Substitutions in a minibinder against a DUF6378 domain-containing protein

Target sequence: MTRKELLETALKATTERGQEYGKPEDNFATIARLWRVYLDTPINAHDVAMMMILFKVARAKANPGHIDNLVDIAGYAACAAELGAGNE

Starting binder: MSSSRYSKAERAEALKGTVRIIYDIVGPTDYGTPEEALARVDEAMERDTDDAFFLMLELFDEAF

The two are predicted to dock like this:
Amino acid sequence: MTRKELLETALKATTERGQEYGKPEDNFATIARLWRVYLDTPINAHDVAMMMILFKVARAKANPGHIDNLVDIAGYAACAAELGAGNE
Amino acid sequence: MSSSRYSKAERAEALKGTVRIIYDIVGPTDYGTPEEALARVDEAMERDTDDAFFLMLELFDEAF
Repeated sequence: MTRKELLETALKATTERGQEYGKPEDNFATIARLWRVYLDTPINAHDVAMMMILFKVARAKANPGHIDNLVDIAGYAACAAELGAGNE
Repeated sequence: MSSSRYSKAERAEALKGTVRIIYDIVGPTDYGTPEEALARVDEAMERDTDDAFFLMLELFDEAF
């Protein structure tokens, strides 16, 4: 898979998901409040996206031929970018 | 001892709360009905709380 194909696949996936279910990152603040309880650690919506990237990095290490893991990393990075745009 | 400000039950409810949000957004998943997924979280919590967290992450990842 070329870099162009990967990024286009990630963009398509996040676009279709957002059109169908709303933007995933809009839920990450609520999820962060729940995960703060489980983890007993102050995390925010951005950290949720980072934790999912780390989760997918571990999955990609275990199965480097499964390109969906790389597409998903790009997708979560896009979520993080959208959240960072609001950090002002 | 290992201590959290939160009980095991409160931590389980946090994971199940995440699972409920996922189902409210996407509906059906590969993990069956919401009730089946929540039961799997409870079962994992009895064995190993880390397993429950990773099960929830797997469901999260399949949905998002």

All structures and outcomes here come from computational prediction, and none was measured in a lab.

The first mutant of the starting binder, the initial parent, was Ala14→Leu/Met45→Phe/Met56→Gly. Ala14 had rested against the target's Leu34 and Val37, Met45 had grazed its Tyr38, and Met56 had leaned on its Trp35. The result was a large predicted loss, with no reliable binding mode. Leucine may have crowded a small site, and glycine may have loosened the third helix.

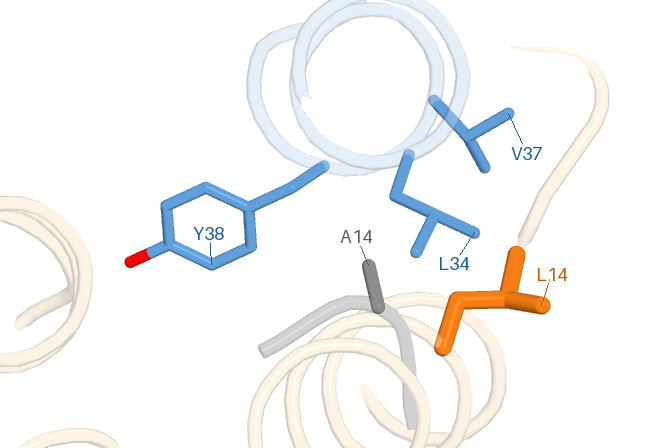
Ala14→Leu near the target's Leu34, Val37 and Tyr38, with the old side chain gray, the new one orange and target residues blue. In every panel, a dashed line is a polar contact in that particular model; the discussion ignores those that don't recur across predictions.

In Tyr6→His/Phe53→Tyr/Ala63→Glu, Tyr6 had touched the target's Val37 and Asp40, Phe53 had sat among its Trp35, Tyr38, Leu39 and Met51, and Ala63 had made a backbone hydrogen bond to its Arg17. The calculation strongly disfavored this mutant and could not place it confidently. Burying a hydroxyl in the greasy site around position 53 was one possible cost.

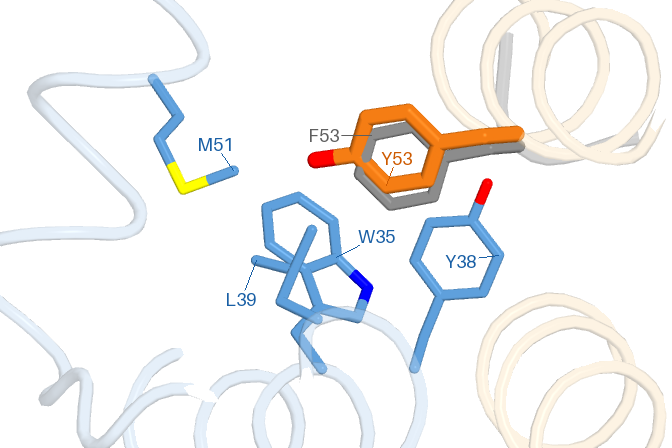
Phe53→Tyr among the target's Trp35, Tyr38, Leu39 and Met51.

Next came Ile21→Thr/Leu57→Met/Phe60→Leu. Ile21 had only skimmed the target. Leu57 had contacted the target's Trp35 and Phe55, and Phe60 its Phe28, Ile31, Trp35, Val48, Met52 and Tyr76. Binding was predicted to be worse. Met57 reached further, adding target Met51 and Met52, but Leu60 lost Phe28, Val48 and Tyr76, suggesting that it underfilled the pocket.

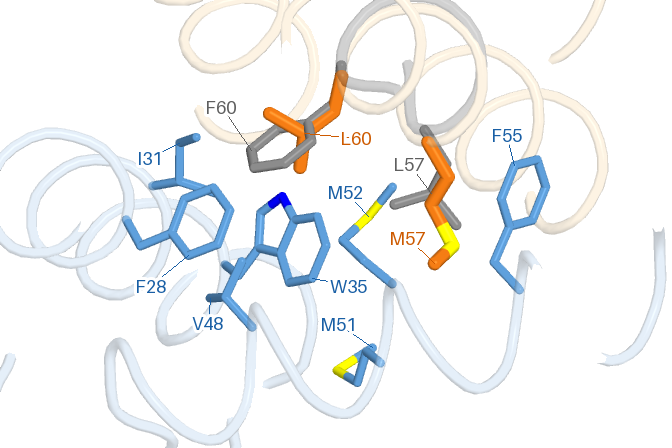
Phe60→Leu and Leu57→Met with target Phe28, Ile31, Trp35, Met52 and Phe55.

Arg11→Glu/Val26→Ile/Phe64→Thr replaced an arginine that packed against the target's Tyr38 and hydrogen-bonded to its backbone, a valine on target Tyr21, and a terminal ring on target Pro24, Ile31 and Tyr76. The predicted effect was strongly negative, leaving no trustworthy complex. Glutamate cannot donate arginine's hydrogen bond, and threonine covers much less surface than phenylalanine, so either could have contributed.

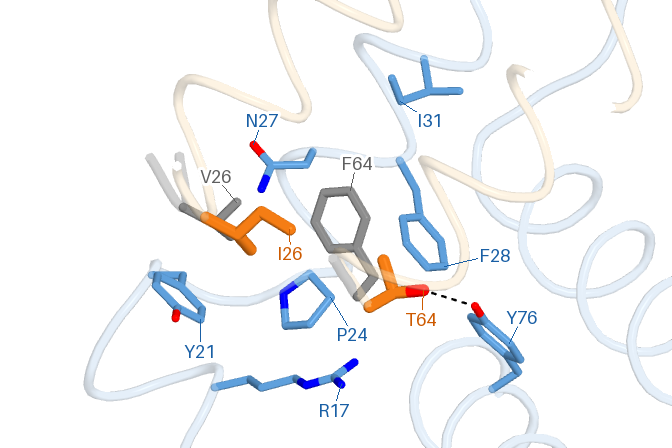
Phe64→Thr and Val26→Ile near target Tyr21, Pro24, Ile31 and Tyr76.

Ile25→Gln/Met45→Gln/Asp61→Tyr changed Ile25, which lay on the target's Tyr21 and Asn27, along with Met45 and Asp61. The aspartate had formed salt bridges with target Lys56 and Arg59, hydrogen-bonded to Tyr76, and touched Met52 and Phe55. This set was expected to hurt badly, and no dependable pose emerged. Removing the charge that paired with those basic residues was a plausible cause.

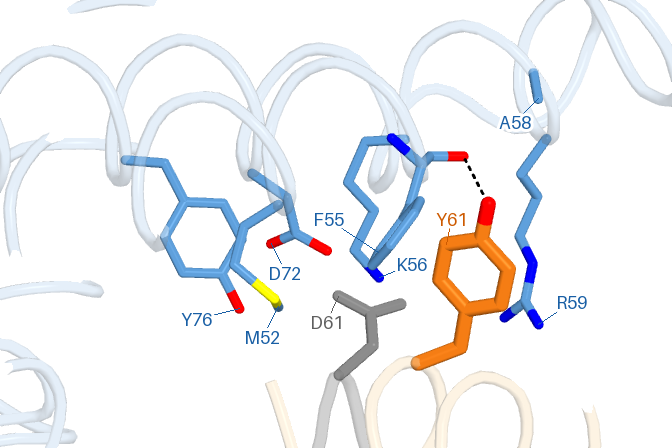
Asp61→Tyr near the target's Lys56, Arg59, Asp72 and Tyr76.

With Leu15→Phe/Met45→Ile/Met56→Leu, the old residues at 15 and 45 had met the target's Tyr38, and Met56 its Trp35. Although all stayed hydrophobic, the mutant was predicted to bind far worse. Its placement was too uncertain for contacts to explain why.

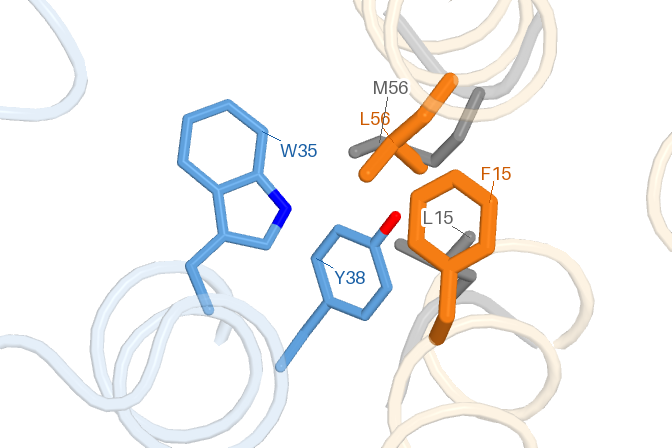
Leu15→Phe and Met56→Leu beside target Trp35 and Tyr38.

Phe54→Tyr/Glu58→Val/Phe60→Ile altered Phe54, which lay on the target's Phe55, Glu58, which brushed its Phe55 and Arg59, and the pocket-filling Phe60. The calculation disfavored it. Tyr54 and Val58 both contacted target Phe55, but Ile60 kept only Ile31, Trp35 and Met52. As with leucine, an aliphatic side chain seemed unable to match the ring's reach.

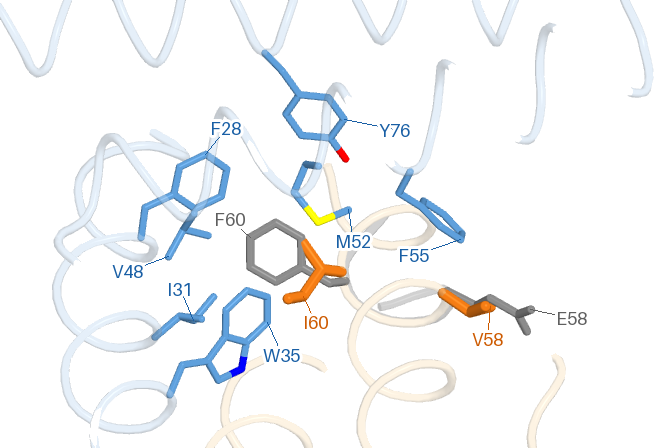
Phe60→Ile and Glu58→Val with target Phe28, Ile31, Trp35, Met52 and Phe55.

In Arg11→Ile/Leu15→Phe/Leu57→Val, Arg11 and Leu15 had both engaged the target's Tyr38, and Leu57 its Trp35 and Phe55. A predicted loss followed. Those packing partners remained, with Ile11 adding target Val37 and Val57 adding Met52. However, the hydrogen bond to the Tyr38 backbone was gone, and the extra nonpolar contact may not have compensated.

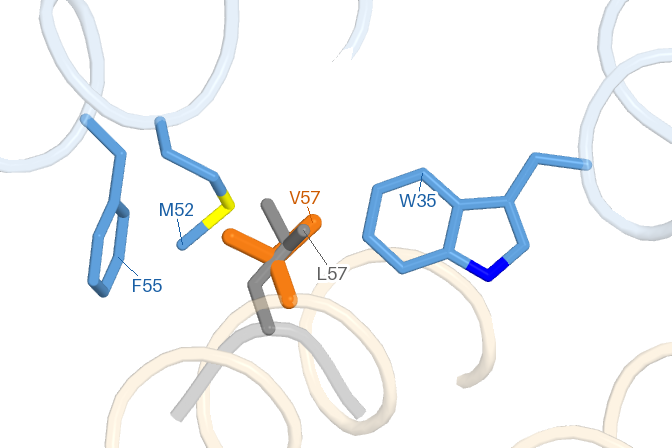
Leu57→Val against the target's Trp35, Met52 and Phe55.

Gly17→Val/Met45→Lys/Asp61→Trp combined changes at light contacts with the target's Leu34 and Tyr38, respectively, with replacement of the salt-bridging aspartate. The predicted effect was severely negative, and the binder found no convincing position. A bulky, neutral indole probably suited target Lys56 and Arg59 poorly, though the other substitutions could have mattered too.

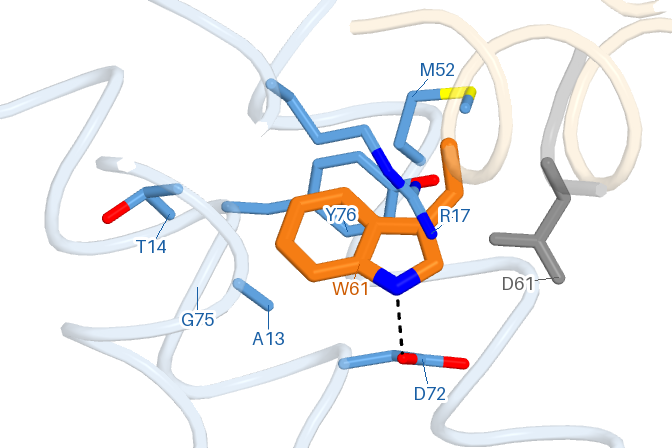
Asp61→Trp with target Arg17, Met52, Asp72 and Tyr76.

Glu10→Val/Arg11→Tyr/Asp61→Glu changed a glutamate at the edge of the target's Val37, the arginine on its Tyr38, and the aspartate by its Lys56 and Arg59. Much worse binding was predicted, again without a reliable complex. Charge was preserved at 61, so its precise placement may matter, especially with the target's acidic Asp72 nearby. Losing Arg11 offered an equally reasonable explanation.

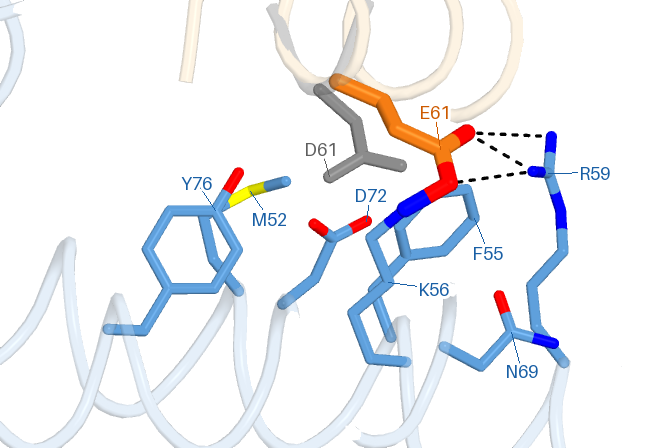
Asp61→Glu near target Lys56, Arg59, Asp72 and Tyr76.

In Ile25→Thr/Thr49→Pro/Phe54→Ile, Ile25 had contacted the target's Tyr21 and Asn27, Thr49 had made a backbone hydrogen bond to its Tyr38, and Phe54 had lain on its Phe55. This gave a predicted gain and became the parent. Pro49 kept the hydrogen bond, while Thr25 and Ile54 largely withdrew from the target. Elsewhere, binder Ile21 settled against target Asn27 and Thr30, and the Phe64 backbone bonded to target Arg17. Proline may have steadied the start of the third helix, but its contribution was not isolated.

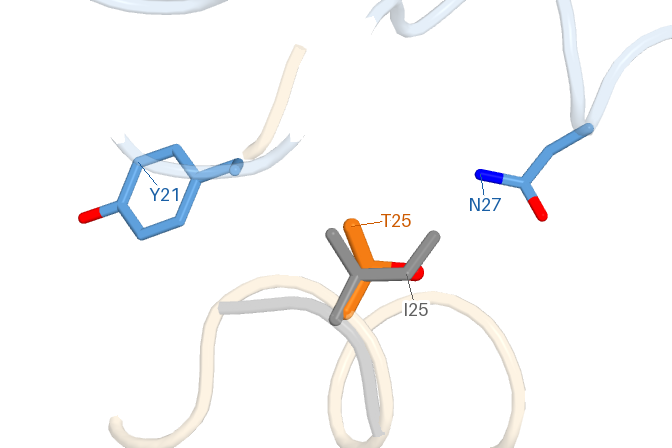
Ile25→Thr beside the target's Tyr21 and Asn27.

On that parent, Ser3→Tyr/Thr18→Asn/Phe53→Val replaced a serine grazing the target's Asp40, a threonine touching its Ile31 and hydrogen-bonded to its Trp35, and the ring among its Trp35, Tyr38, Leu39 and Met51. The mutant was heavily disfavored by the calculation. Tyr3 added little, Asn18 shifted to target Leu34, and Val53 retained only Leu39. Emptying that hydrophobic site and losing the Trp35 bond probably both cost something.

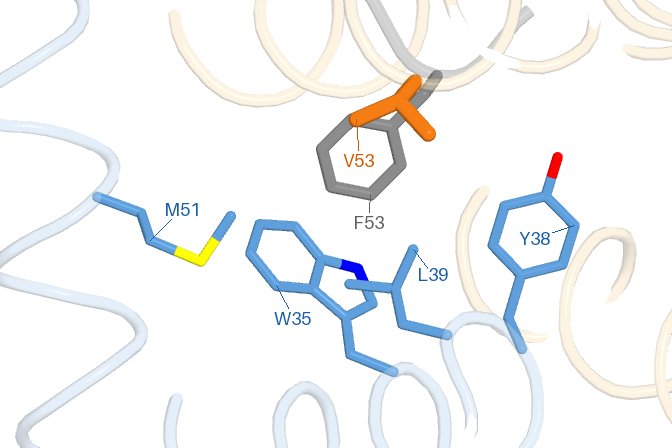
Phe53→Val with target Trp35, Tyr38, Leu39 and Met51.

Asp30→Lys/Asp50→Ala/Leu57→Met involved a loop residue with no lasting target contact, an aspartate just reaching the target's Tyr38, and the leucine on its Trp35 and Phe55. Predicted binding was essentially unchanged, so the parent stayed. Lys30 and Ala50 remained peripheral, and Met57 traded target Trp35 for Met52, apparently an even exchange.

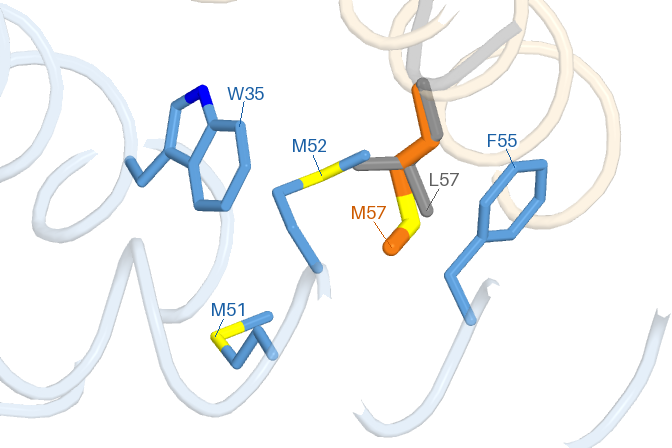
Leu57→Met near the target's Trp35, Met51, Met52 and Phe55.

In Thr18→Ile/Asp50→Lys/Met56→Ile, Thr18 and Met56 had both contacted the target's Trp35, the threonine through a hydrogen bond, and Asp50 had skimmed its Tyr38. The predicted loss was large. Ile18 packed against target Ile31, Leu34 and Trp35 but could not make that bond, Ile56 lost steady contact, and Lys50 stayed marginal. Hydrophobic bulk alone seemed insufficient around this tryptophan.

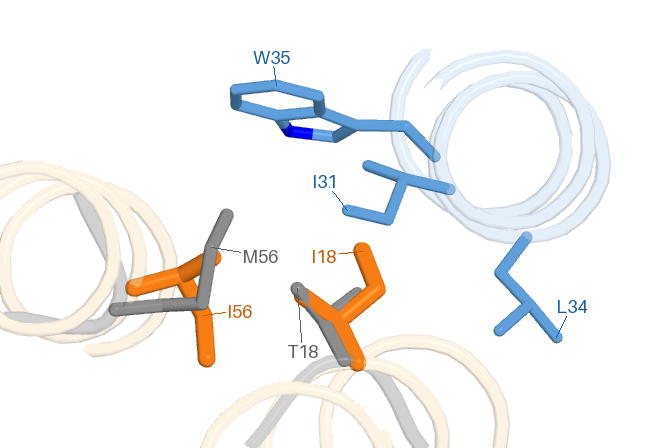
Thr18→Ile and Met56→Ile with target Ile31, Leu34 and Trp35.

Ser4→Phe/Leu57→Met/Phe60→Leu changed a serine lightly touching the target's Asp40, the leucine on its Trp35 and Phe55, and the ring reaching from its Phe28 to its Tyr76. This combination was expected to hurt. Phe4 lay against target Asp40 and Met57 added Met52, but Leu60 held only Trp35 and Met52. Since Met57 had just been tolerated, the missing ring was the likelier cause.

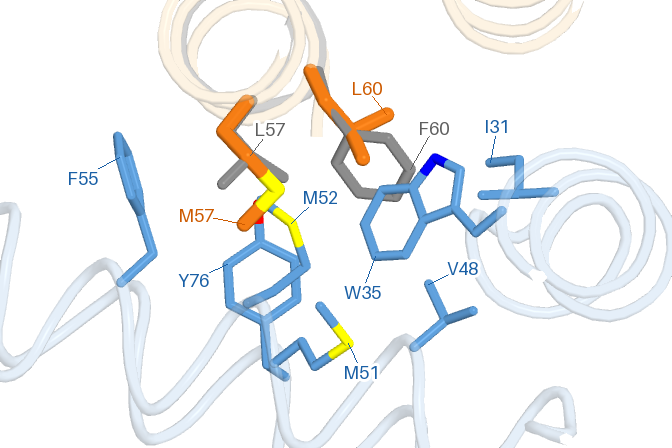
Phe60→Leu and Leu57→Met near target Ile31, Trp35, Met52 and Phe55.

In Ile21→Ser/Met56→Thr/Leu57→Met, Ile21 had contacted the target's Asn27, Thr30 and Ile31, Met56 its Trp35, and Leu57 its Trp35 and Phe55. The mutant was predicted to bind better and took over as parent. Ser21 only grazed target Thr30, but Thr56 hydrogen-bonded to Trp35 and Met57 spanned Trp35, Met51, Met52 and Phe55. The binder's Asp50 also gained a backbone bond to target Tyr38. A polar partner for the indole may have helped, which would fit the poor showing of mutants with glycine, leucine or isoleucine at 56.

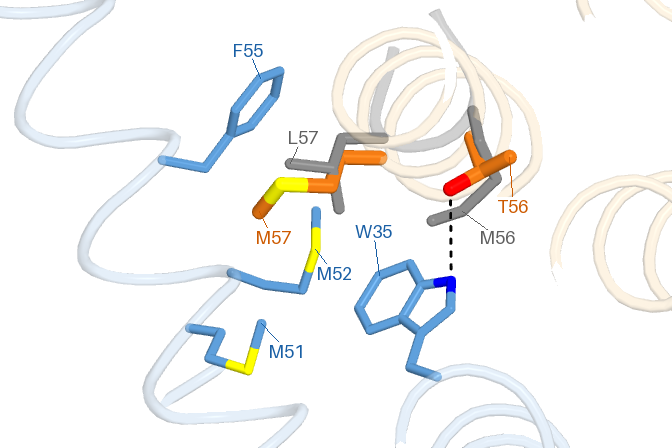
Leu57→Met and Met56→Thr with target Trp35, Met51, Met52 and Phe55.

Ala14→Leu/Thr56→Ile/Asp61→Lys then replaced the alanine on the target's Val37, the new partner of its Trp35, and the aspartate paired with its Lys56 and Arg59. The calculation was strongly against it and yielded no credible pose. Isoleucine cannot supply the hydroxyl, and lysine probably faced repulsion from the basic target residues.

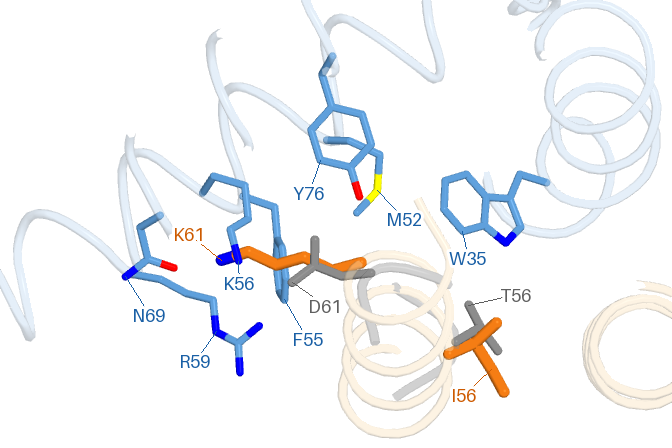
Asp61→Lys and Thr56→Ile, laid onto the earlier design's pose, near target Trp35, Lys56 and Arg59.

In Ala14→Leu/Met57→His/Glu58→Ile, Ala14 had touched the target's Val37, Met57 its Trp35, Met51, Met52 and Phe55, and Glu58 its Phe55. Predicted binding fell sharply. Ile58 stayed on target Phe55, His57 lost Met51, and Leu14 reached Tyr38, while the binder's Arg11 lost its bond to that residue's backbone. Leucine may have displaced the first helix, and polar histidine probably fitted its greasy surroundings poorly.

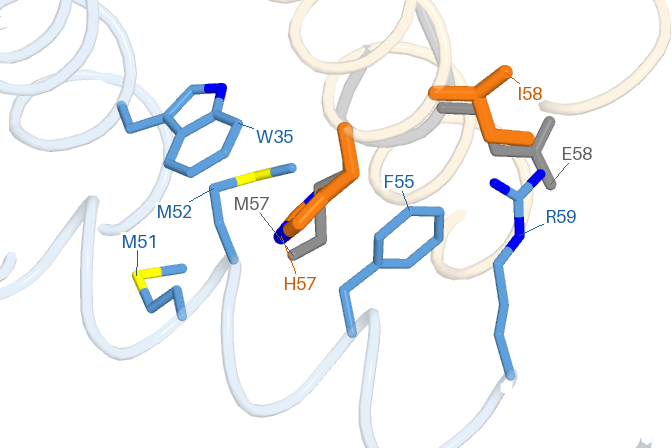
Met57→His and Glu58→Ile near target Trp35, Met51, Met52 and Phe55.

Ala12→Leu/Pro49→Ser/Met57→Leu changed an alanine without steady target contact, the proline that packed on and bonded to the target's Tyr38, and the methionine spanning its Trp35, Met51, Met52 and Phe55. The predicted effect was about neutral, and the parent was kept. Leu12 stayed off the interface, Ser49 only brushed target Tyr38, and Leu57 kept Trp35 and Phe55. Neither Pro49 nor Met57 therefore looked essential.

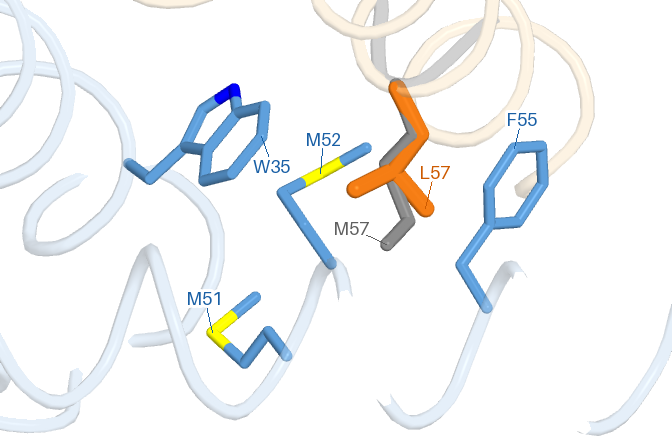
Met57→Leu with the target's Trp35, Met51, Met52 and Phe55.

The best design carried Ile21→Ser/Ile25→Thr/Thr49→Pro/Phe54→Ile/Met56→Thr/Leu57→Met. It was predicted to bind far better than the starting binder, with a confidently modelled interface.

Final binder: MSSSRYSKAERAEALKGTVRSIYDTVGPTDYGTPEEALARVDEAMERDPDDAFILTMELFDEAF

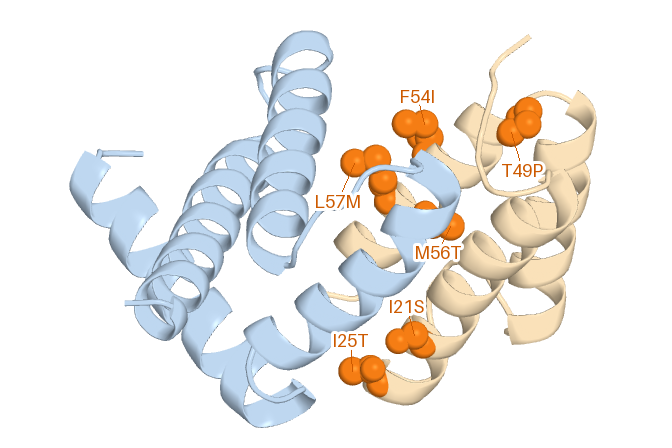
The final complex, with the target pale blue, the binder pale orange and side chains that differ from the start as orange spheres.

For this target, the predictions favor a third helix that combines hydrophobic packing with well-placed polar groups. They favor Phe53 against the target's Trp35, Tyr38, Leu39 and Met51, Phe60 against its Phe28, Ile31 and Met52, and methionine or leucine at 57 by its Trp35 and Phe55. They also favor Asp61 facing target Lys56, Arg59 and Tyr76, and a small hydrogen-bonding residue such as Thr56 beside target Trp35. In the first helix, they favor Arg11 bonded to the target's Tyr38 backbone, a small Ala14 on its Val37, and Thr18 by its Trp35. Binder positions 21 and 25 accepted small polar residues.

The predictions argue against shrinking Phe53 or Phe60, replacing Asp61 or Arg11, enlarging Ala14, or putting leucine or isoleucine at 56. Every mutant that changed Met45 also fared very poorly despite its light contact. Because substitutions always came in groups, these preferences remain inferences from recurring patterns.